# Refining a minibinder against an Algoriphagus outer membrane insertion signal protein

The target was an Algoriphagus protein, or possibly one domain of it, annotated as an outer membrane insertion C-terminal signal. Its site was a largely hydrophobic face of β-strands, bordered by more polar loops.

Target sequence: MKKTLTIFFFLFGLIATAKAQVSAGVDIFSSDTFVTIGTNPDNDLFGEGRISTGGDIGIELMGGYNLIKKQDVNFYLGLGLGVNDDRRGNDFYIGVPFGLLVKPFGGAPNLGLVLEAAPIIPDETDSYFRAGFGFKYTFR

Starting minibinder, 65 residues: DSFEKSFRLAFALFEVSAEAVKDDNVSLGAAAFFVVFFSLRSGDDDVDEVVEELRRLLEEVREEQ

The two are predicted to dock like this:
């Protein structure tokens, strides 16, 4: 009961400290699948929380910066920090995501299609490359 | 090693996709990401082949200038 309430207040507080716009979405990566909540990915600087939907439990926080912004596409570079819960405990990792935000409905990015790749550097295991695509919807 | 392979892939894809977006060639940029994605999904671990394919796409982007 109190743990659930605490999680709810944390999530609500995070949303309340964001800019005016919040996004929700899904990432389908080569190594995992995430559901996401974050700020508007068309901002110069944006942030995103990712929760694994696969068999492994995982959480990732990502901050990104749109290096090139155009009406139909952005190119971004970011930094990710995450943790996976495996059979023996948490495995922390750092990622350097970069990708494209494709804005198929003009310059008004309610709906965004994301193509992202990242080198992933875990602390306990070998580095690997992660790539995939995602869908983001920004609430106005 | 795996670190080197990961960053060789990252560097090649970053260069292709950034150049493609600068030149308004979004389809070639997207193609680069799908090349990498399907390579990783198939379990093909030949980084050199993927990097070479990305370099071919980079040449296509530059020829469109």
């Amino acid at each position: 009961m109190k743990k659930t309430l605490t999680i709810f207040f944390f999530l609500f507080g995070l949303i309340a400290t964001a800019k005016a716009q919040v996004s929700a979405g899904v990432d389908i990566f080569s190594s995992d699948t995430f559901v996401t909540i974050g700020t508007n990915p068309d901002n110069d600087l944006f942030g995103e929380g990712r929760i694994s939907t696969g068999g492994d439990i995982g959480i990732e926080l990502m901050g990104g910066y749109n290096l090139i912004k155009k009406q139909d596409v952005n190119f971004y570079l970011g930094l990710g920090l995450g943790v996976n819960d495996d059979r023996r405990g948490n495995d922390f990792y750092i990622g350097v995501p970069f990708g494209l935000l494709v804005k198929p409905f003009g310059g008004a990015p309610n709906l965004g299609l994301v193509l992202e790749a990242a080198p992933i550097i875990p602390d306990e295991t070998d580095s690997y490359f992660r790539a995939g695509f995602g869908f983001k919807y920004t609430f106005r | 090693d795996s670190f080197e392979k990961s960053f060789r892939l990252a560097f090649a894809l970053f260069e292709v996709s950034a150049e493609a977006v600068k030149d308004d060639n979004v389809s070639l940029g997207a193609a680069a990401f799908f090349v990498v994605f399907f390579s990783l999904r198939s379990g093909d671990d030949d980084v050199d082949e993927v990097v070479e394919e990305l370099r071919r796409l980079l040449e296509e982007v530059r020829e469109e200038q």

Binder helix 1 ran from target Ile121 across Phe129, Phe98 and Phe75 to Lys70. After a short loop, helix 2 returned over target Leu100 and Leu115 toward Ser30. Nothing was tested in the laboratory, so all structures and effects on binding are computed predictions. Each variant was made from the best design so far, called the working design, and compared with it. All substitutions were in the binder.

## 1. Phe3Val + Phe7Tyr

Phe3Val + Phe7Tyr ranked worse than the starting design. Near the beginning of helix 1, Phe3 had rested against target Ile121 and Ser127, and Phe7 against target Pro119 and Ile121. The variant could not be placed reliably, but a shorter side chain or an added hydroxyl may have covered this patch less well.

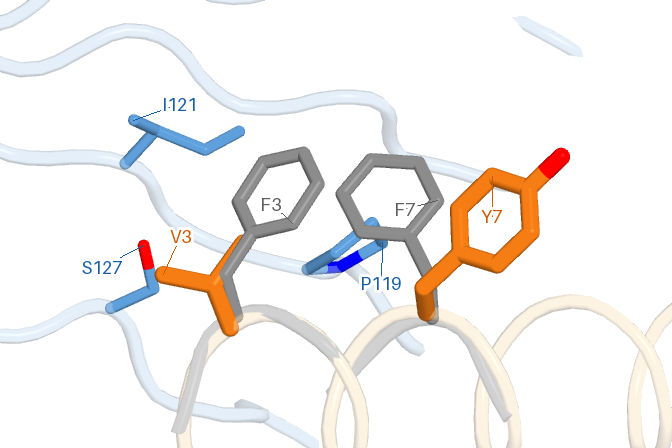
Phe3Val + Phe7Tyr is overlaid on the earlier pose near target Pro119, Ile121 and Ser127, with old side chains gray, new ones orange and target residues blue. These views use one predicted model apiece and draw its polar contacts as dashes; the text follows the consensus of the predictions, so the two can differ.

## 2. Ala10Arg + Phe14Lys

With Ala10Arg + Phe14Lys, the modelled interaction became far weaker. In helix 1, Ala10 had fitted among target Phe98, Pro119 and Phe129, while Phe14 met target Phe75 and Phe98. No dependable pose emerged. Long, charged side chains were probably costly to bury against nonpolar rings.

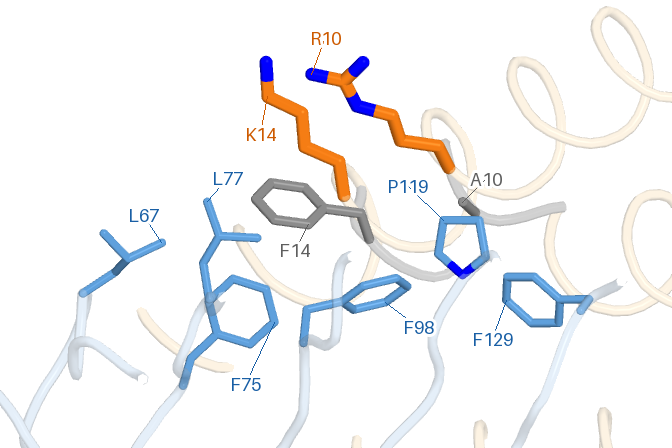
Ala10Arg + Phe14Lys is superimposed on the earlier pose beside target Phe75, Phe98, Pro119 and Phe129.

## 3. Asp24Trp + Phe33Lys

The variant carrying Asp24Trp + Phe33Lys ranked far worse, and its placement was uncertain. Asp24 in the binder loop had formed a salt bridge with target Lys70, and Phe33 in helix 2 had spanned target Phe98 to Leu100 and Leu115 to Ala117. Removing the charge pair or bringing lysine onto the strands could each have contributed.

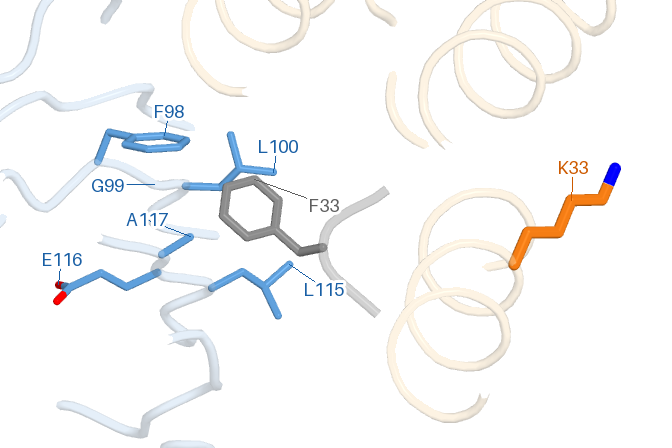
Phe33Lys is laid onto the earlier pose over target Phe98, Leu100, Leu115 and Ala117.

## 4. Gly29Ala + Ala30Ile

Gly29Ala + Ala30Ile made the modelled interaction far stronger, and the variant became the working design. In helix 2, Gly29 had only grazed target Leu100, and Ala30 had lain loosely by target Leu100 and Leu115. Now Ala29 packed against the first leucine and Ile30 against the second.

Binder Phe37 also gained target Ala131, although binder Leu13 and Ser17 lost their packing with target Phe129 and Phe75, respectively. The larger nonpolar side chains plausibly filled a gap, and alanine favors a helix more than glycine does. The credit belonged to the pair.

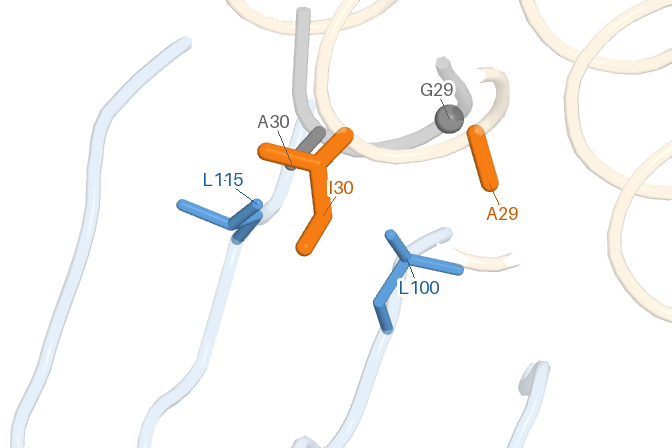
Gly29Ala + Ala30Ile is shown with target Leu100 and Leu115.

## 5. Lys22Glu + Leu40Val

Lys22Glu + Leu40Val left the ranking about the same and was not kept. At the end of helix 1, Glu22 lost the lysine's contact with target Ile68 but retained the hydrogen bond to target Lys70, which used the binder backbone. In helix 2, Leu40 had pressed against target Phe129 and Ala131, whereas Val40 only brushed target Ser30 and Phe129. These losses at the margins appeared tolerable.

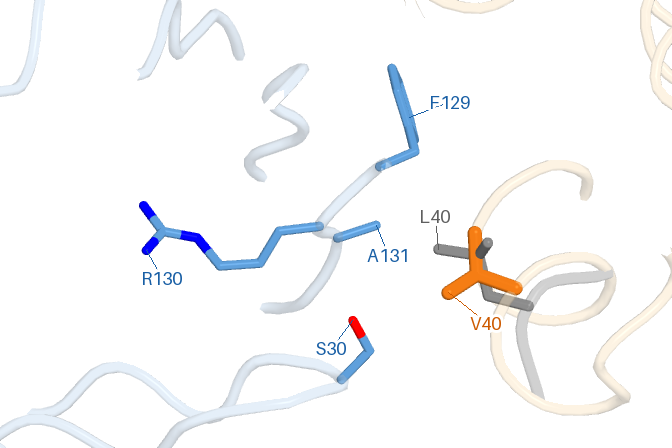
Leu40Val appears beside target Ser30, Phe129, Arg130 and Ala131.

## 6. Phe11Asp + Phe14Gly + Asp23Asn + Asp24Asn

Together, Phe11Asp + Phe14Gly + Asp23Asn + Asp24Asn ranked far worse. In the working design, Phe14 lay among target Leu67, Phe75, Leu77 and Phe98, but Gly14 scarcely reached the two rings. Asn24 replaced the salt bridge to target Lys70 with a hydrogen bond, and binder positions 11 and 23 had no lasting contacts before or after.

Binder Phe7 also left target Pro119 and Ile121, while binder Ser6 met target Phe129. Exchanging a large ring for flexible glycine was a likely cause, though it was not isolated.

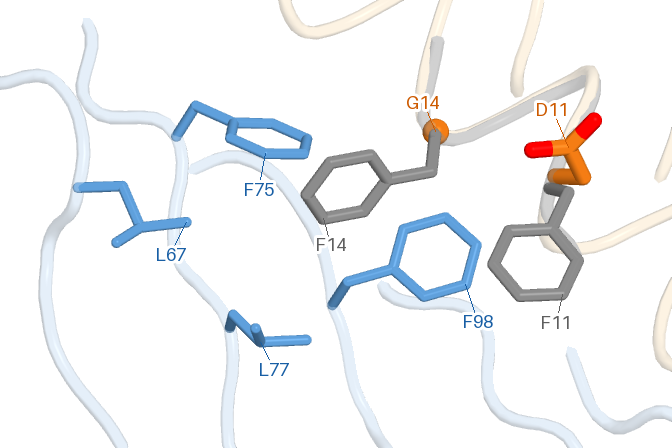
Phe11Asp + Phe14Gly is drawn with target Leu67, Phe75, Leu77 and Phe98.

## 7. Phe3Asn + Leu13Ile

After Phe3Asn + Leu13Ile, the modelled interaction was much weaker. Asn3 gave up the ring's packing with target Ile121 and Ser127 and merely skimmed target Ser127 to Phe129. Binder position 13 moved from target Phe98 to Leu115 and Ala117.

Binder Ser17 regained target Phe75, but binder Phe7 lost its packing and Ser2 its hydrogen bond to the backbone of target Ser127. The pattern suggested that helix 1 had shifted to a poorer position.

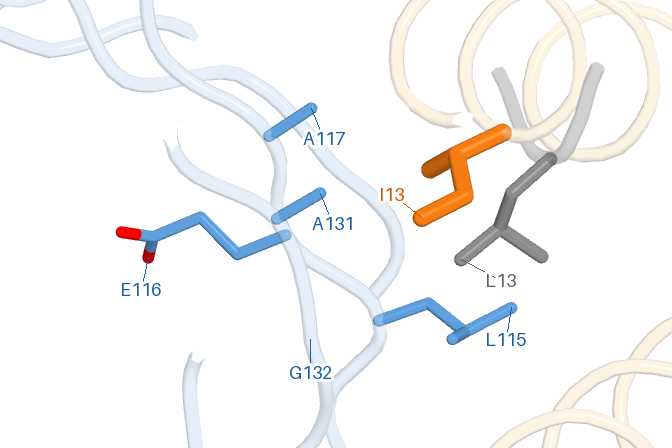
Leu13Ile is shown near target Leu115, Ala117 and Ala131, with the old binder laid onto the new pose.

## 8. Ala10Ser + Phe37Tyr

Ala10Ser + Phe37Tyr ranked about level with the working design, which was retained. Ser10 kept target Phe98 and Pro119 but lost Phe129. In helix 2, Tyr37 kept target Ala131 and Gly132 but lost Leu115. Both substitutions roughly preserved side-chain shape, which may explain why the hydroxyls were accommodated.

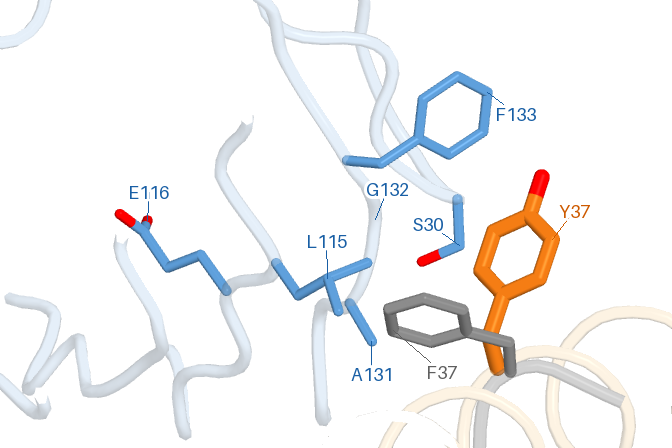
Phe37Tyr is seen among target Ser30, Leu115, Ala131, Gly132 and Phe133.

## 9. Phe3Met + Phe14Leu

Phe3Met + Phe14Leu weakened the modelled interaction sharply. Met3 made only glancing contact with target Ile121 and Ser127, where the ring had packed. Leu14 held target Phe75 and Phe98 but no longer reached Leu67 or Leu77. Binder Val21 lost target Phe75, and binder Ser6 gained target Phe129. At one or both substituted positions, hydrophobicity alone seemed unable to replace a broad aromatic ring.

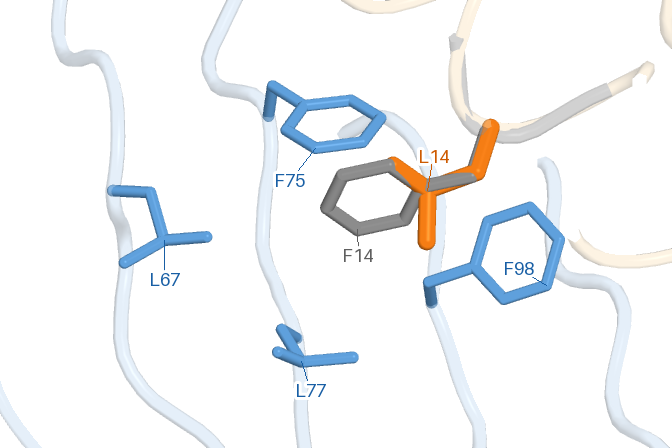
Phe14Leu is shown against target Leu67, Phe75, Leu77 and Phe98.

## 10. Phe33Ala + Phe37Leu

The pair Phe33Ala + Phe37Leu ranked far worse and gave no trustworthy pose. Phe33 had covered the strands around target Gly99 and Ala117, and Phe37 had met target Leu115, Ala131 and Gly132. Shrinking both at once may have left too little of helix 2 against the sheet.

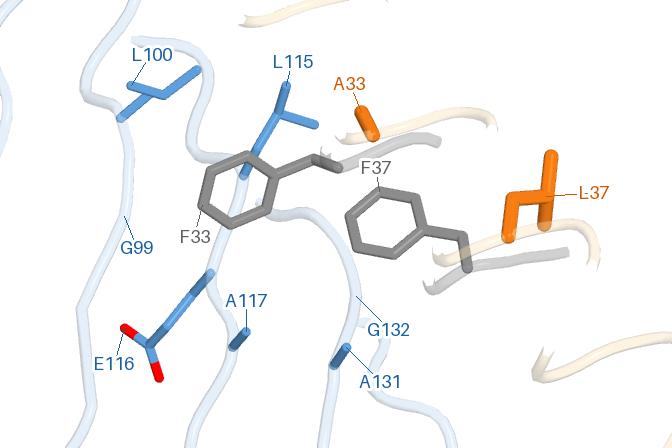
Phe33Ala + Phe37Leu is overlaid on the earlier pose near target Leu100, Leu115, Ala131 and Gly132.

## 11. Phe14Tyr + Ile30Thr

With Phe14Tyr + Ile30Thr, the design ranked far worse. Phe14 had occupied the hydrophobic cluster around target Phe75 and Phe98, and Ile30 had leaned on target Leu115. The new contacts could not be established, but each substitution brought a hydroxyl to a nonpolar patch where it might have lacked a hydrogen-bond partner.

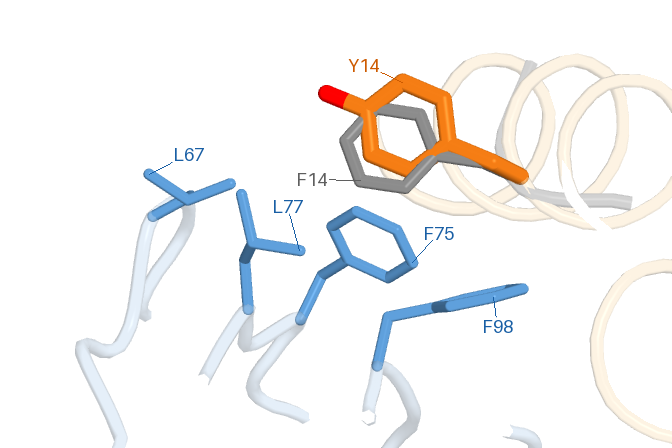
Phe14Tyr appears with target Leu67, Phe75, Leu77 and Phe98.

## 12. Ser2Thr + Phe7Ile + Val21Ile + Val26Asn

Ser2Thr + Phe7Ile + Val21Ile + Val26Asn produced a far weaker modelled interaction. Ser2 had hydrogen-bonded to target Ser127, and Phe7 had covered target Pro119 and Ile121. Near the binder loop, Val21 had met target Ile68, Val73 and Phe75, with a backbone hydrogen bond to Lys70, while binder Val26 touched target Val73. With both ends of the interface altered and no reliable pose, the cause remained unresolved.

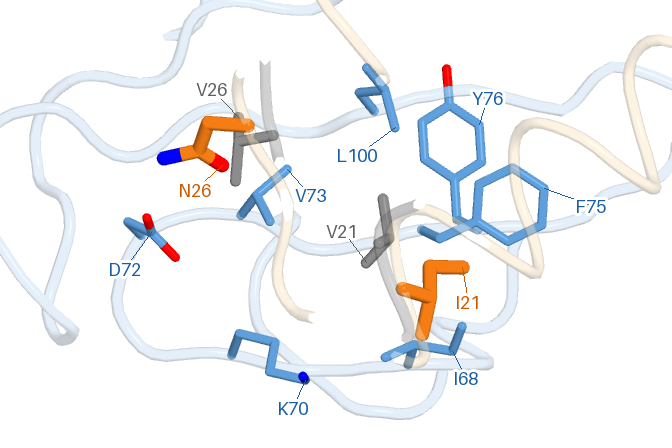
Val21Ile + Val26Asn is superimposed on the earlier pose by target Ile68, Lys70, Val73 and Phe75.

## 13. Ala29Arg + Leu40Lys

Ala29Arg + Leu40Lys ranked much worse, and the binder's position became uncertain. Ala29 had sat against target Leu100, and Leu40 against target Phe129 and Ala131. Arginine may have been too bulky for the space, and either charge could have been unfavorable on this nonpolar surface.

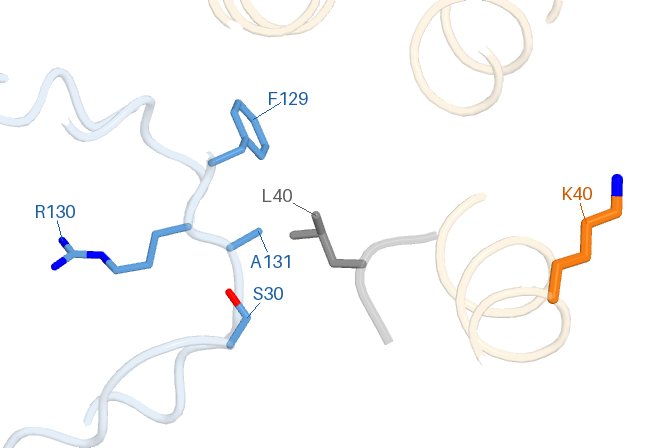
Leu40Lys is laid onto the earlier pose beside target Ser30, Phe129, Arg130 and Ala131.

## 14. Phe7Ile + Ala10Val

Introducing Phe7Ile + Ala10Val greatly weakened the modelled interaction. Both original residues had touched target Pro119, with Ile121 beside the phenylalanine and Phe98 and Phe129 beside the alanine. No convincing pose was obtained. Valine may have crowded a close approach, and both β-branched replacements tend to suit helices less well than alanine.

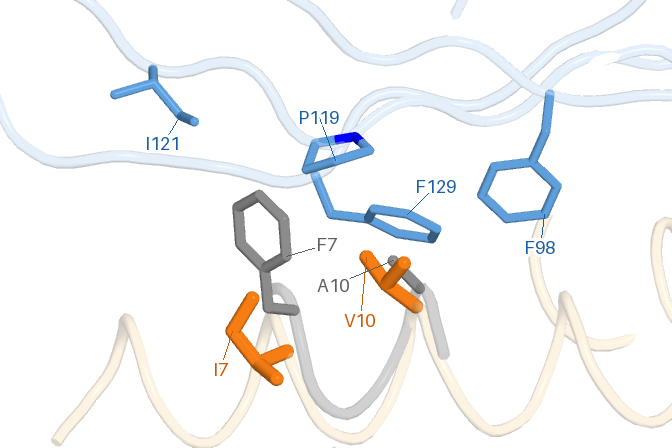
Phe7Ile + Ala10Val is drawn with target Phe98, Pro119, Ile121 and Phe129.

## 15. Ser17Thr + Ala18Leu + Lys22Glu + Phe33Gln

Together, Ser17Thr + Ala18Leu + Lys22Glu + Phe33Gln ranked better, and all four were carried forward. Ser17 had hardly reached target Phe75, but Thr17 packed against it and target Leu100. Leu18 added target Ile68 to the alanine's contact with Phe75. Glu22 preserved the packing with target Ile68 and the backbone hydrogen bond to Lys70.

Gln33 retained only target Leu115 from the ring's broad footprint, while binder Leu13 and Leu40 gained target Phe129 and Arg130, respectively. Fuller packing along helix 1 may have outweighed the loss. In this combination, at least, position 33 did not need an aromatic ring.

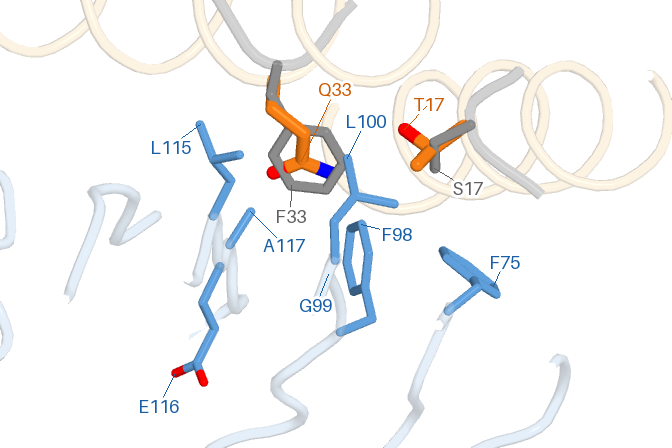
Ser17Thr + Phe33Gln is shown with target Phe75, Phe98, Leu100 and Leu115.

## 16. Leu28Lys + Phe38Gly

With Leu28Lys + Phe38Gly, the modelled interaction grew stronger, and this became the working design. Neither helix 2 position made persistent contact with the target before or after. Binder Ser2 gained target Asp126, and binder Phe3 lost target Ser127, but these distant changes did not explain the improvement.

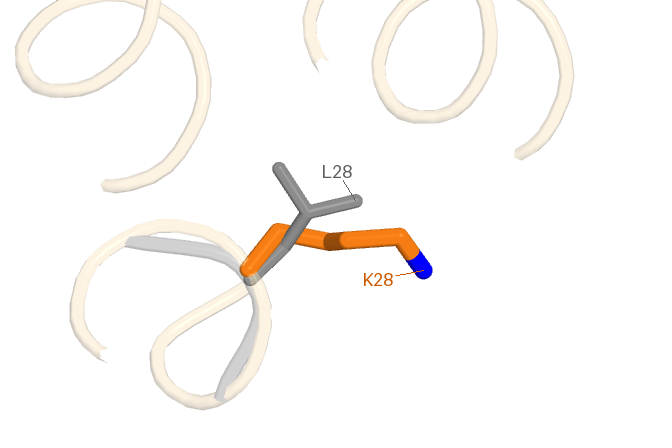
Leu28Lys is shown with no target residue near enough to draw.

## 17. Phe3Arg + Ala31Glu

Phe3Arg + Ala31Glu made no appreciable difference to the ranking and was not adopted. Arg3 lay against target Ser127, whereas Phe3 had met target Ile121. Position 31 in helix 2 still had no steady partner. Binder Ser6 gained a hydrogen bond to the backbone of target Tyr128 as binder Ser2 lost target Asp126, so gains and losses at this edge may have balanced.

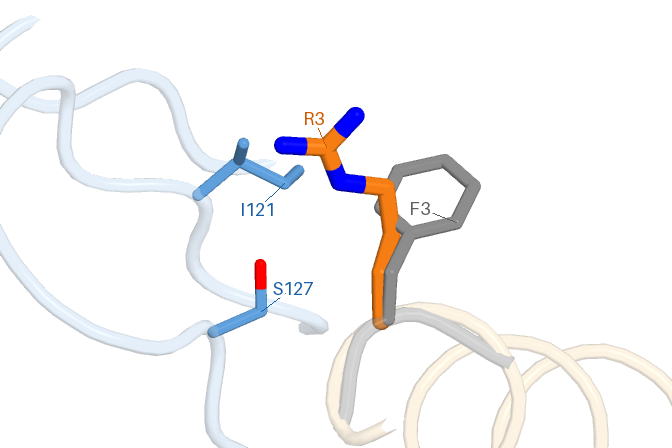
Phe3Arg appears beside target Ile121 and Ser127.

## 18. Phe14Tyr + Phe37Tyr

Phe14Tyr + Phe37Tyr ranked far worse and could not be positioned with confidence. Phe14 had packed among target Leu67, Phe75 and Phe98, and Phe37 over target Ala131 to Phe133. Tyr37 had been tolerated in variant 8, whereas Tyr14 had accompanied the large drop in variant 11. A hydroxyl at position 14 was therefore the likelier cause, although the backgrounds differed.

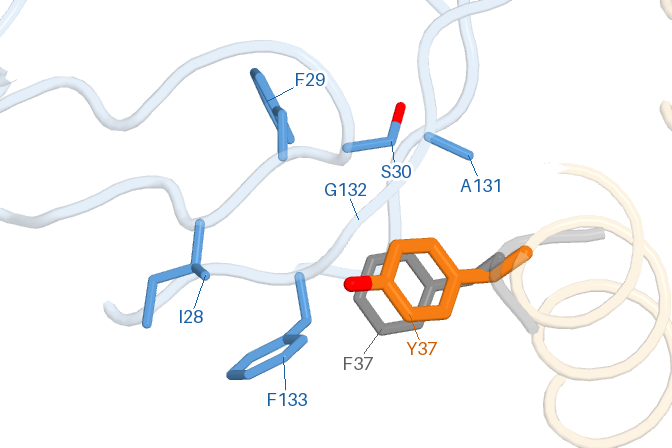
Phe37Tyr is drawn among target Ile28, Ser30, Ala131, Gly132 and Phe133.

## The final design

Variant 16 was the best overall, ranking far better than the start with a confidently predicted interface. It carried Ser17Thr + Ala18Leu + Lys22Glu + Leu28Lys + Gly29Ala + Ala30Ile + Phe33Gln + Phe38Gly.

Final sequence: DSFEKSFRLAFALFEVTLEAVEDDNVSKAIAAQFVVFGSLRSGDDDVDEVVEELRRLLEEVREEQ

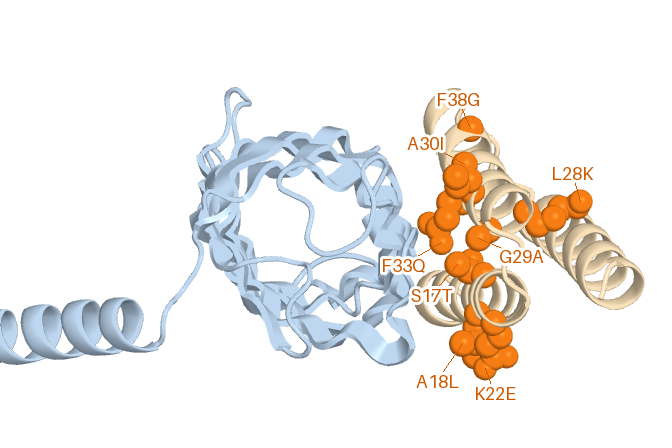
The final complex shows the target in pale blue and the binder in pale orange, with side chains that differ from the start as orange spheres.

## What the target wanted from a binder

The predictions favored two helices presenting a closely fitted, mostly nonpolar face to the strands. On helix 1, they favored Phe7 over target Pro119 and Ile121, a small residue at position 10, and Phe14 against target Phe75 and Phe98. Every variant that replaced Phe14 ranked far worse, though none changed it alone. Thr17, Leu18 and Val21 extended the packing around target Phe75, and binder Asp24 paired with target Lys70.

On helix 2, the largest predicted gain came from Ala29 and Ile30 together, facing target Leu100 and Leu115. An aromatic ring suited position 37, over target Ala131 and Gly132, and leucine or valine served at position 40. Position 33 accepted glutamine alongside fuller packing on helix 1.

New charges were tolerated at the rim or away from the target, at binder positions 3, 22, 28 and 31. The predictions disfavored combinations that put charge on the central hydrophobic face, added much bulk at position 10, shrank positions 33 and 37 together, or gave position 14 a hydroxyl or a smaller side chain.